Side-chain choices in a minibinder for 2-C-methyl-D-erythritol 2,4-cyclodiphosphate synthase

The surface this binder covers is made of helices and adjoining loops, with nonpolar side chains lying among charged ones. It belongs to 2-C-methyl-D-erythritol 2,4-cyclodiphosphate synthase from Bacteroidota, an enzyme of isoprenoid precursor synthesis.

Target sequence: MFPFRVGQGYDVHQLVEGRPFWLGGILIPHTHGAKGHSDADVVCHVMCDALLGAANLRNIGYHFSDKDPQWKGVDSKILLAKVLEMIREKGYEVGNVDVTIVLQNPKLNPHIPAMKTCLAEVTGISEEDISIKATTSEHLGFVGREEGIAAHCVALIYQPGTFPGIA

The binder has 63 residues and meets this surface with two helices.

Starting sequence: SAEQILRLAREVIAIMRRRFARRWVREAEQGRFDRRAYEKSERALNRLTASVLERALERIAAQ

Predicted structure:
């Protein structure tokens, strides 16, 4: 039996003036923030989708419907924590996670270490196994016009006990 | 409802604390325990716990 599974997530949110900009579990100083039913933290959302996809559990919207008022305004760290519980209930642990954020402004590099620390504590994944990268769209398209933010995530999960000496 | 919001916050805090304990016991069992990394992780957990509660209270106030 092959011991690894891969999942991918993709998410987009509109940027709106005056909303708080939650990204990677932390508040980013900016004039605009992401629009959504929750706090619209696109990094938490794509991590959820990648993990759920790897476990063949559909996507974030299937489990946390925007029609359910209990999720309105919710801290997306809560959603991510619950997704980790769901994949572990199926007998999986996380190998690693790789996130790419596509955003024109603000610059994210100074914030990435704090995102990794935050997400490690929410998920129980070591900071060494959480990779977060940011790039612009070179002023092209909706990201380049600062109308929205996009993110991608790839996640690797595995069944514990498949390899001697692996956590 | 406020009760539901607080229930979710308690649940997430419990999840995070349980994961913290499991991680650091596992590191010790595998001979990889690093006190500096543990203390950094503990401080991060405490900040996150406070953040989860503060944001839950803000959601309640906005109802």
């Amino acid at each position: 039996m092959f011991p690894f599974r891969v999942g991918q997530g993709y998410d987009v949110h509109q940027l709106v003036e005056g909303r708080p900009f939650w990204l990677g579990g932390i508040l980013i100083p900016h004039t605009h923030g992401a629009k959504g039913h929750s706090d619209a933290d696109v990094v938490c959302h794509v991590m959820c989708d990648a993990l759920l996809g790897a476990a063949n559990l559909r996507n974030i919207g299937y489990h946390f419907s925007d029609k359910d008022p209990q999720w309105k305004g919710v801290d997306s760290k809560i959603l991510l924590a619950k997704v980790l519980e769901m994949i572990r209930e199926k007998g999986y642990e996380v190998g690693n996670v790789d996130v790419t954020i596509v955003l024109q402004n603000p610059k994210l590099n100074p914030h990435i270490p704090a995102m990794k620390t935050c997400l490690a504590e929410v998920t129980g994944i070591s900071e060494e196994d959480i990779s977060i990268k940011a790039t612009t769209s070179e002023h092209l398209g909706f990201v380049g016009r600062e109308e929205g933010i996009a993110a991608h995530c790839v996640a690797l999960i595995y069944q514990p006990g498949t390899f001697p000496g692996i956590a | 409802s406020a009760e539901q919001i607080l229930r979710l916050a308690r649940e997430v805090i419990a999840i995070m604390r349980r994961r913290f304990a499991r991680r650091w016991v596992r590191e010790a069992e595998q001979g990889r325990f690093d006190r500096r990394a543990y203390e950094k992780s503990e401080r991060a957990l405490n900040r996150l716990t406070a953040s989860v509660l503060e944001r839950a209270l803000e959601r309640i106030a906005a109802q």

All structures and effects on binding here are computed, and none has been measured. Each candidate is made from the incumbent, the best design so far, and replaces it only by ranking better.

1. R32Q ranks about level with the starting design. Binder position 32 lies in a loop, where neither arginine nor glutamine keeps a lasting contact with the target, which probably explains the indifference. The starting design remains the incumbent.

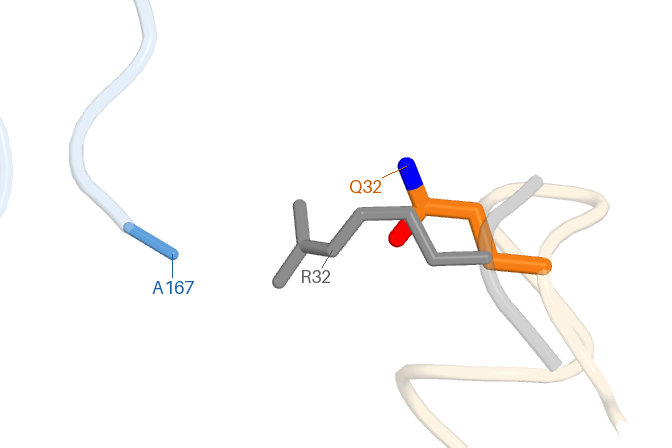
R32Q near target Ala167, with the old side chain in gray, the new one in orange and the target in blue. In every panel, a dashed line is a polar contact in that particular model; a bond that most other predictions lack is treated as absent in the text.

2. L48I comes out far ahead in the prediction and becomes the incumbent. On binder helix 2, leucine rests against target Lys77, Cys118, Glu121 and Val122, and isoleucine keeps all but Val122. Elsewhere, binder Val12 reaches target Ala81 and binder Val52 reaches target Ile78, while binder Lys40 loses its salt bridge to target Glu127. Isoleucine branches closer to the backbone, a shape that may let both helices settle better against the surface.

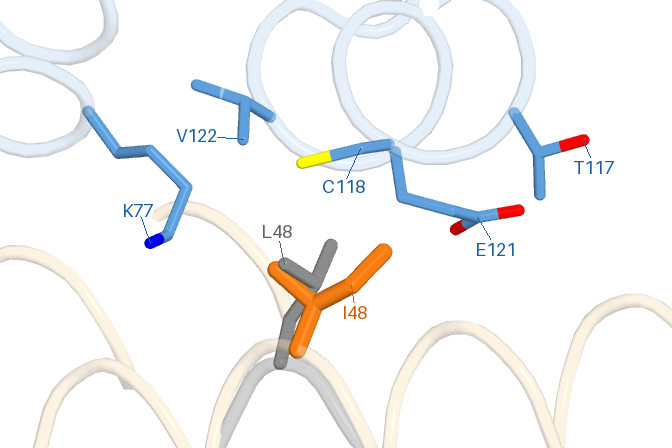
L48I among target Lys77, Cys118, Glu121 and Val122.

3. I5R is predicted to impair binding and is dropped. Neither side chain at this helix 1 position engages the target steadily. Binder Gln4 gains contact with target Gln70, but binder Arg59 loses its hydrogen bond to that residue's backbone and its packing against target Val74. The cost thus appears indirect.

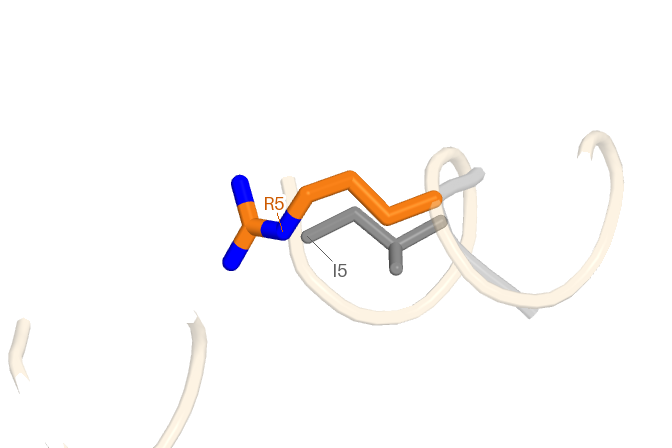
I5R, with no target residue near enough to draw.

4. V12A gives a better predicted binder and is carried forward with Ile48. Valine on helix 1 touches target Ile78 and Ala81, whereas alanine touches only Ile78. Binder Ile15 now meets target Ala81, binder Leu45 meets target Glu121, and binder Gln4 hydrogen-bonds to target Gln70, although binder Arg19 loses hydrogen bonds to the target backbone. A smaller side chain may allow its neighbors a closer approach.

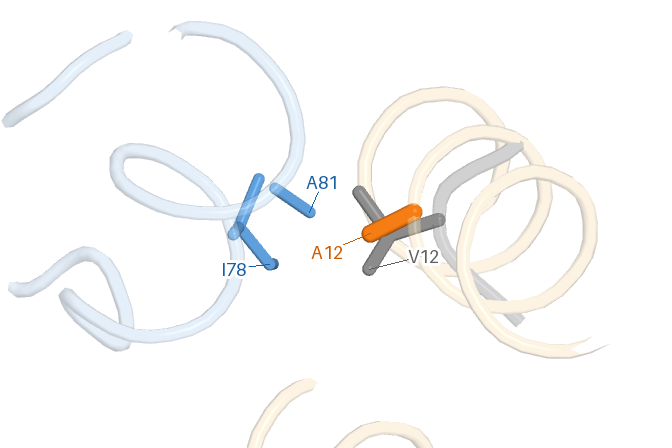
V12A beside target Ile78 and Ala81.

5. R55A ranks far worse than the incumbent. Arg55 on binder helix 2 lies against target Trp22 and forms salt bridges with target Asp39 and Asp75. Alanine retains only some packing against Asp75, and binder Gln4 and Leu45 also lose their contacts. Pairing with the aspartates seems to outweigh any repulsion between the arginine and nearby target Lys77.

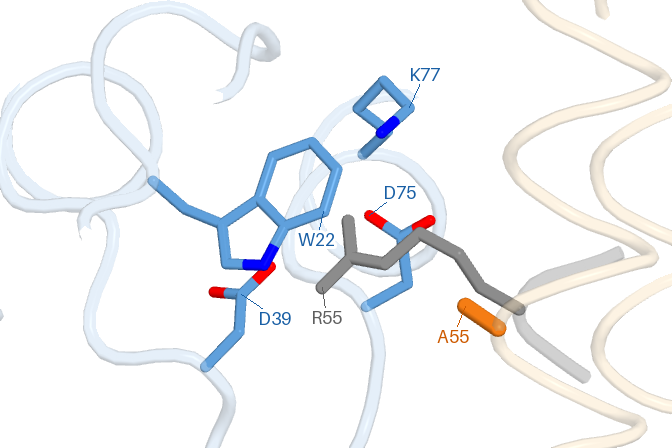
R55A with target Trp22, Asp39, Asp75 and Lys77.

6. R55V is strongly disfavored by the calculation, so the binder keeps Arg55. Like alanine, valine touches only target Asp75 and cannot form salt bridges. Taken together, the two substitutions suggest that a little nonpolar bulk cannot stand in for arginine's reach and positive charge.

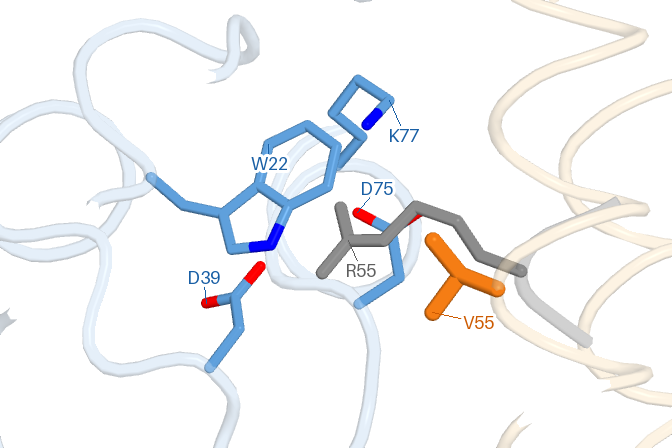
R55V with target Trp22, Asp39, Asp75 and Lys77.

7. L8I leaves the prediction essentially unchanged and is not kept. Leucine on helix 1 leans on target Trp71, and isoleucine adds target Gln70 and Ile78, while binder Gln4 loses its hydrogen bond. Either nonpolar shape appears to suit the aromatic ring, and touching more residues need not improve a design.

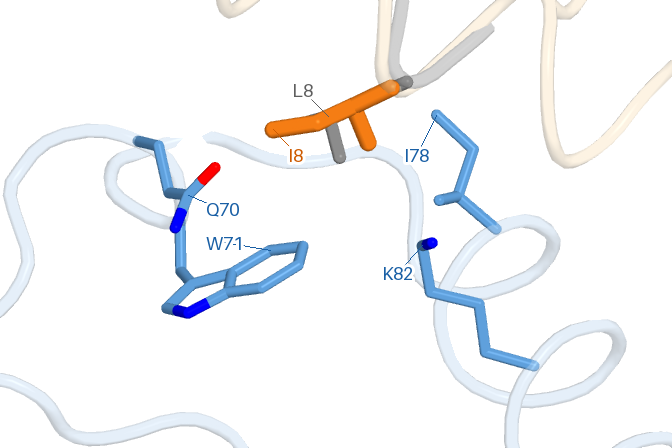
L8I near target Gln70, Trp71, Ile78 and Lys82.

8. R23N/L45Y ranks about the same as the incumbent, which stays. On binder helix 1, Arg23 only grazes target Glu121 and Ser126, while asparagine hydrogen-bonds to the backbone of target Gly124. On helix 2, tyrosine gives up most of leucine's packing against Glu121, and binder Ser51 gains a hydrogen bond to target Lys77. These effects may cancel or may each be small.

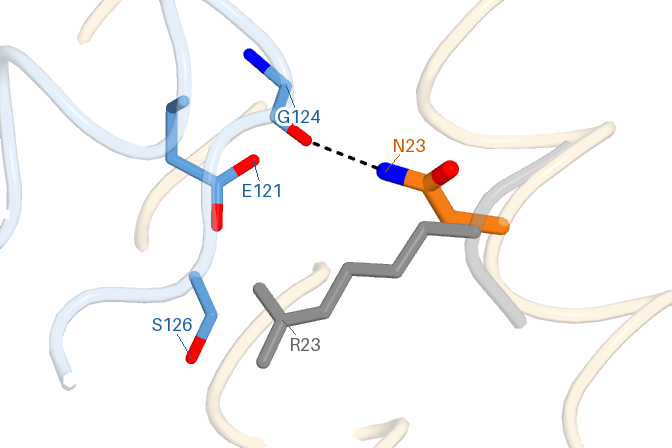
R23N with target Glu121, Gly124 and Ser126.

9. R18A makes little difference to predicted binding and is not adopted. Arginine on helix 1 forms a salt bridge with target Glu85, and alanine has no stable partner. This ion pair seems much more dispensable than those of binder Arg55, perhaps because water competes effectively for its charges.

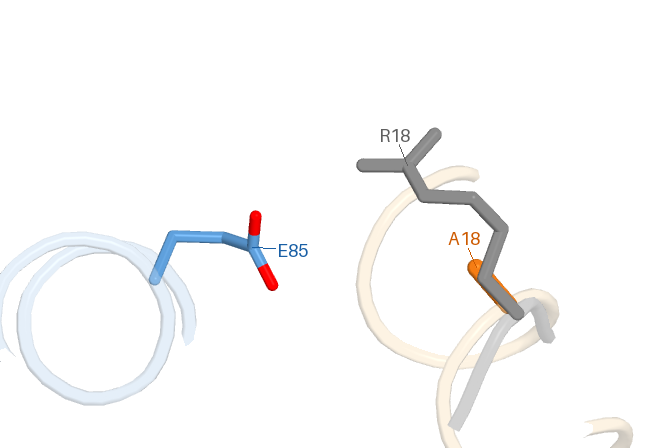
R18A opposite target Glu85.

10. E11K comes out behind in the prediction. Glutamate on helix 1 pairs with target Lys82, whereas lysine reverses the charge and finds no steady partner. The bridge from binder Arg18 to target Glu85 also disappears, but candidate 9 tolerates that loss, so the charge reversal is the likelier cause. The binder keeps Glu11.

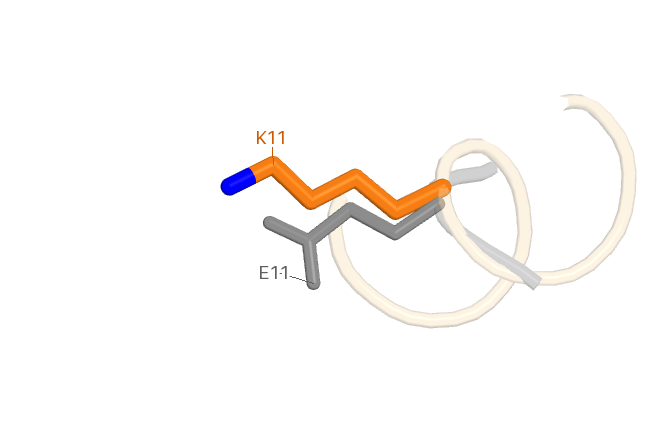
E11K, with the old binder laid onto the new pose and no target residue near enough to draw.

11. Q4L/I15K yields a poorer predicted binder and is set aside. On binder helix 1, Gln4 hydrogen-bonds to target Gln70, and Ile15 sits against target Ala81 and Glu85. Neither replacement holds a contact, and the binder takes a different pose. Putting a charge in place of nonpolar packing is a plausible cause, though the two substitutions cannot be separated.

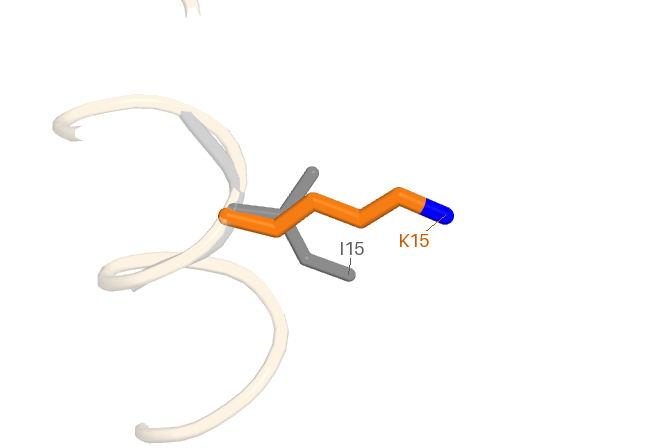
I15K, with the old binder superimposed on the new pose and no target residue within drawing range.

12. Q4R ranks worse, leaving Gln4 in the binder. Arginine still touches target Gln70 but lacks glutamine's hydrogen bond to it. That bond also vanishes in candidates 7 and 9 without a net penalty, so the contacts do not fully explain this result.

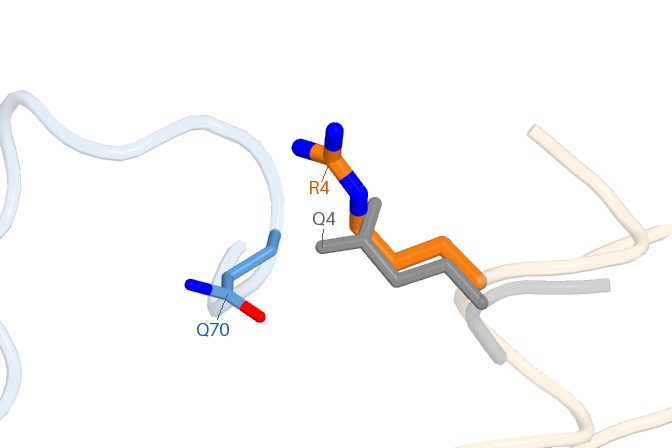
Q4R beside target Gln70.

13. A44K is disfavored by the calculation and discarded. Alanine on helix 2 only skims target Thr117 and Glu121, while lysine presses against both and forms a salt bridge with target Glu127. These gains do not account for the outcome. Crowding, or the cost of stripping water from a charged group, may be responsible.

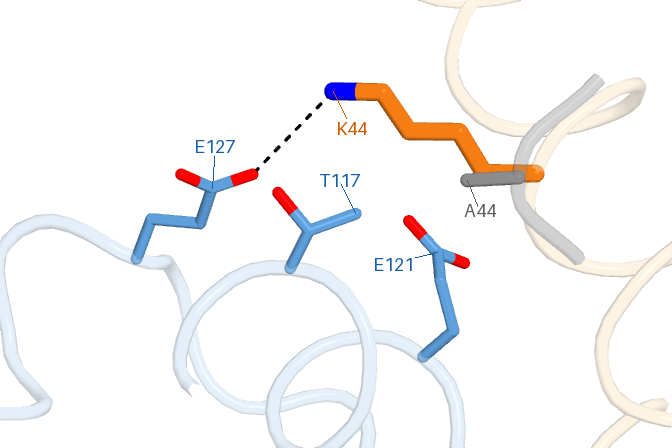
A44K with target Thr117, Glu121 and Glu127.

14. I15G/R59M is predicted to impair binding, and the incumbent stands. Glycine on helix 1 loses isoleucine's packing against target Ala81, scarcely reaches target Glu85, and generally destabilizes helices. Methionine on helix 2 still lies along target Gly73 and Val74 but cannot make arginine's hydrogen bonds to the backbone of target Gln70 and Lys72. Either substitution, or both, could carry the cost.

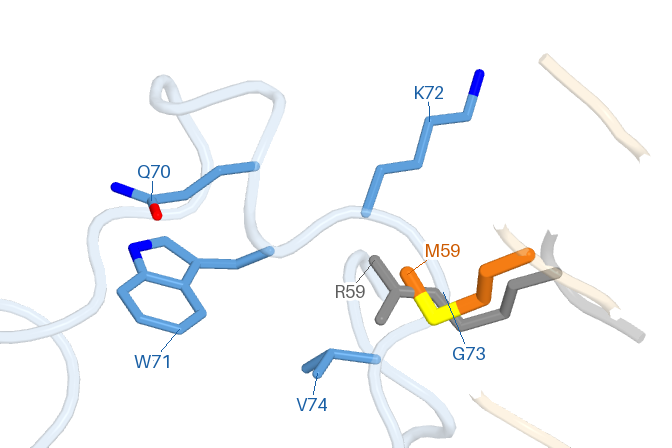
R59M alongside target Gln70, Trp71, Lys72, Gly73 and Val74.

15. R22K/S51E comes out roughly even and is not carried forward. On helix 1, lysine loses arginine's salt bridge to target Glu93. On helix 2, serine only brushes target Asp75 and Lys77, whereas glutamate pairs with Lys77 and contacts target Trp22. One ion pair may simply compensate for the other.

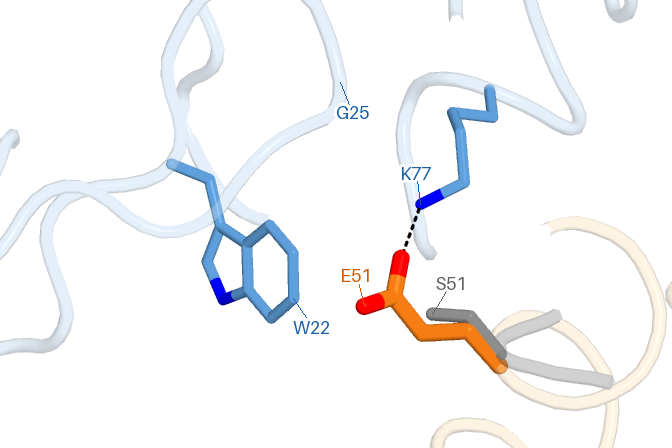
S51E near target Trp22, Gly25 and Lys77.

16. R19L/I48V is predicted to improve binding and becomes the incumbent. Arg19 on binder helix 1 pairs with target Glu93 but sits close to the like charge of target Arg88. Leucine instead nestles against target Leu84, Arg88 and Thr123. On helix 2, valine preserves isoleucine's contacts with target Lys77, Cys118 and Glu121, and binder Ser51 gains a hydrogen bond to Lys77. Nonpolar packing at binder position 19 may help, as may a smaller branched residue at 48, but neither is tested alone.

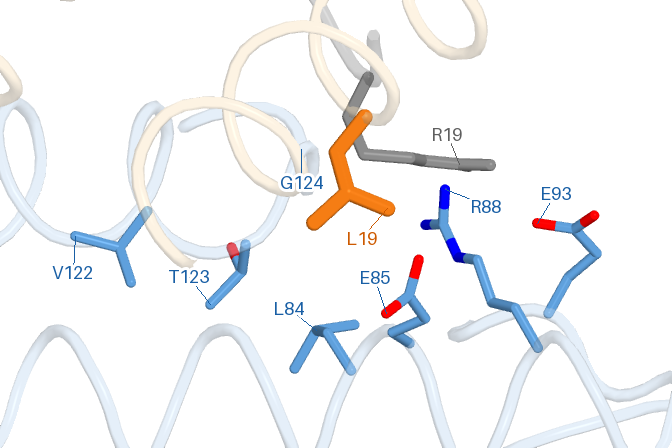
R19L among target Leu84, Arg88, Glu93 and Thr123.

Candidate 16 is the best design overall. It differs from the start by V12A/R19L/L48V and ranks far better, with a confidently predicted interface.

Final sequence: SAEQILRLAREAIAIMRRLFARRWVREAEQGRFDRRAYEKSERALNRVTASVLERALERIAAQ

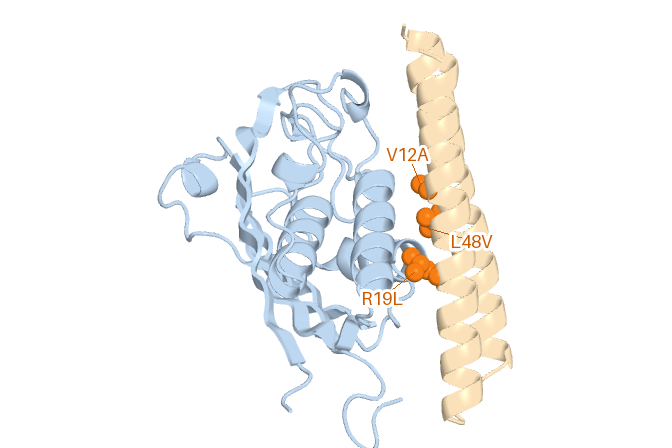
The final complex, with the target in pale blue, the binder in pale orange and the side chains that differ from the start as orange spheres.

Against this target, the predictions favor a compact nonpolar center bordered by matched charges. At binder position 48 they prefer a side chain branched near the backbone, isoleucine or, alongside Leu19, valine. At position 12 they prefer alanine to valine, facing target Ile78. Binder Ile15, Met16, Leu19 and Val52 complete the modelled packing, and either leucine or isoleucine at position 8 covers target Trp71.

Among the polar positions, the strongest predicted preference is for binder Arg55, reaching target Asp39 and Asp75. The calculation also favors binder Glu11 opposite target Lys82 and binder Gln4 beside target Gln70. Support for binder Ile15 and Arg59 comes only from paired substitutions, while binder positions 18 and 32 tolerate the changes tried. The predictions advise against giving the binder a short nonpolar residue at 55, lysine at 11 or 44, or arginine at 4 or 5.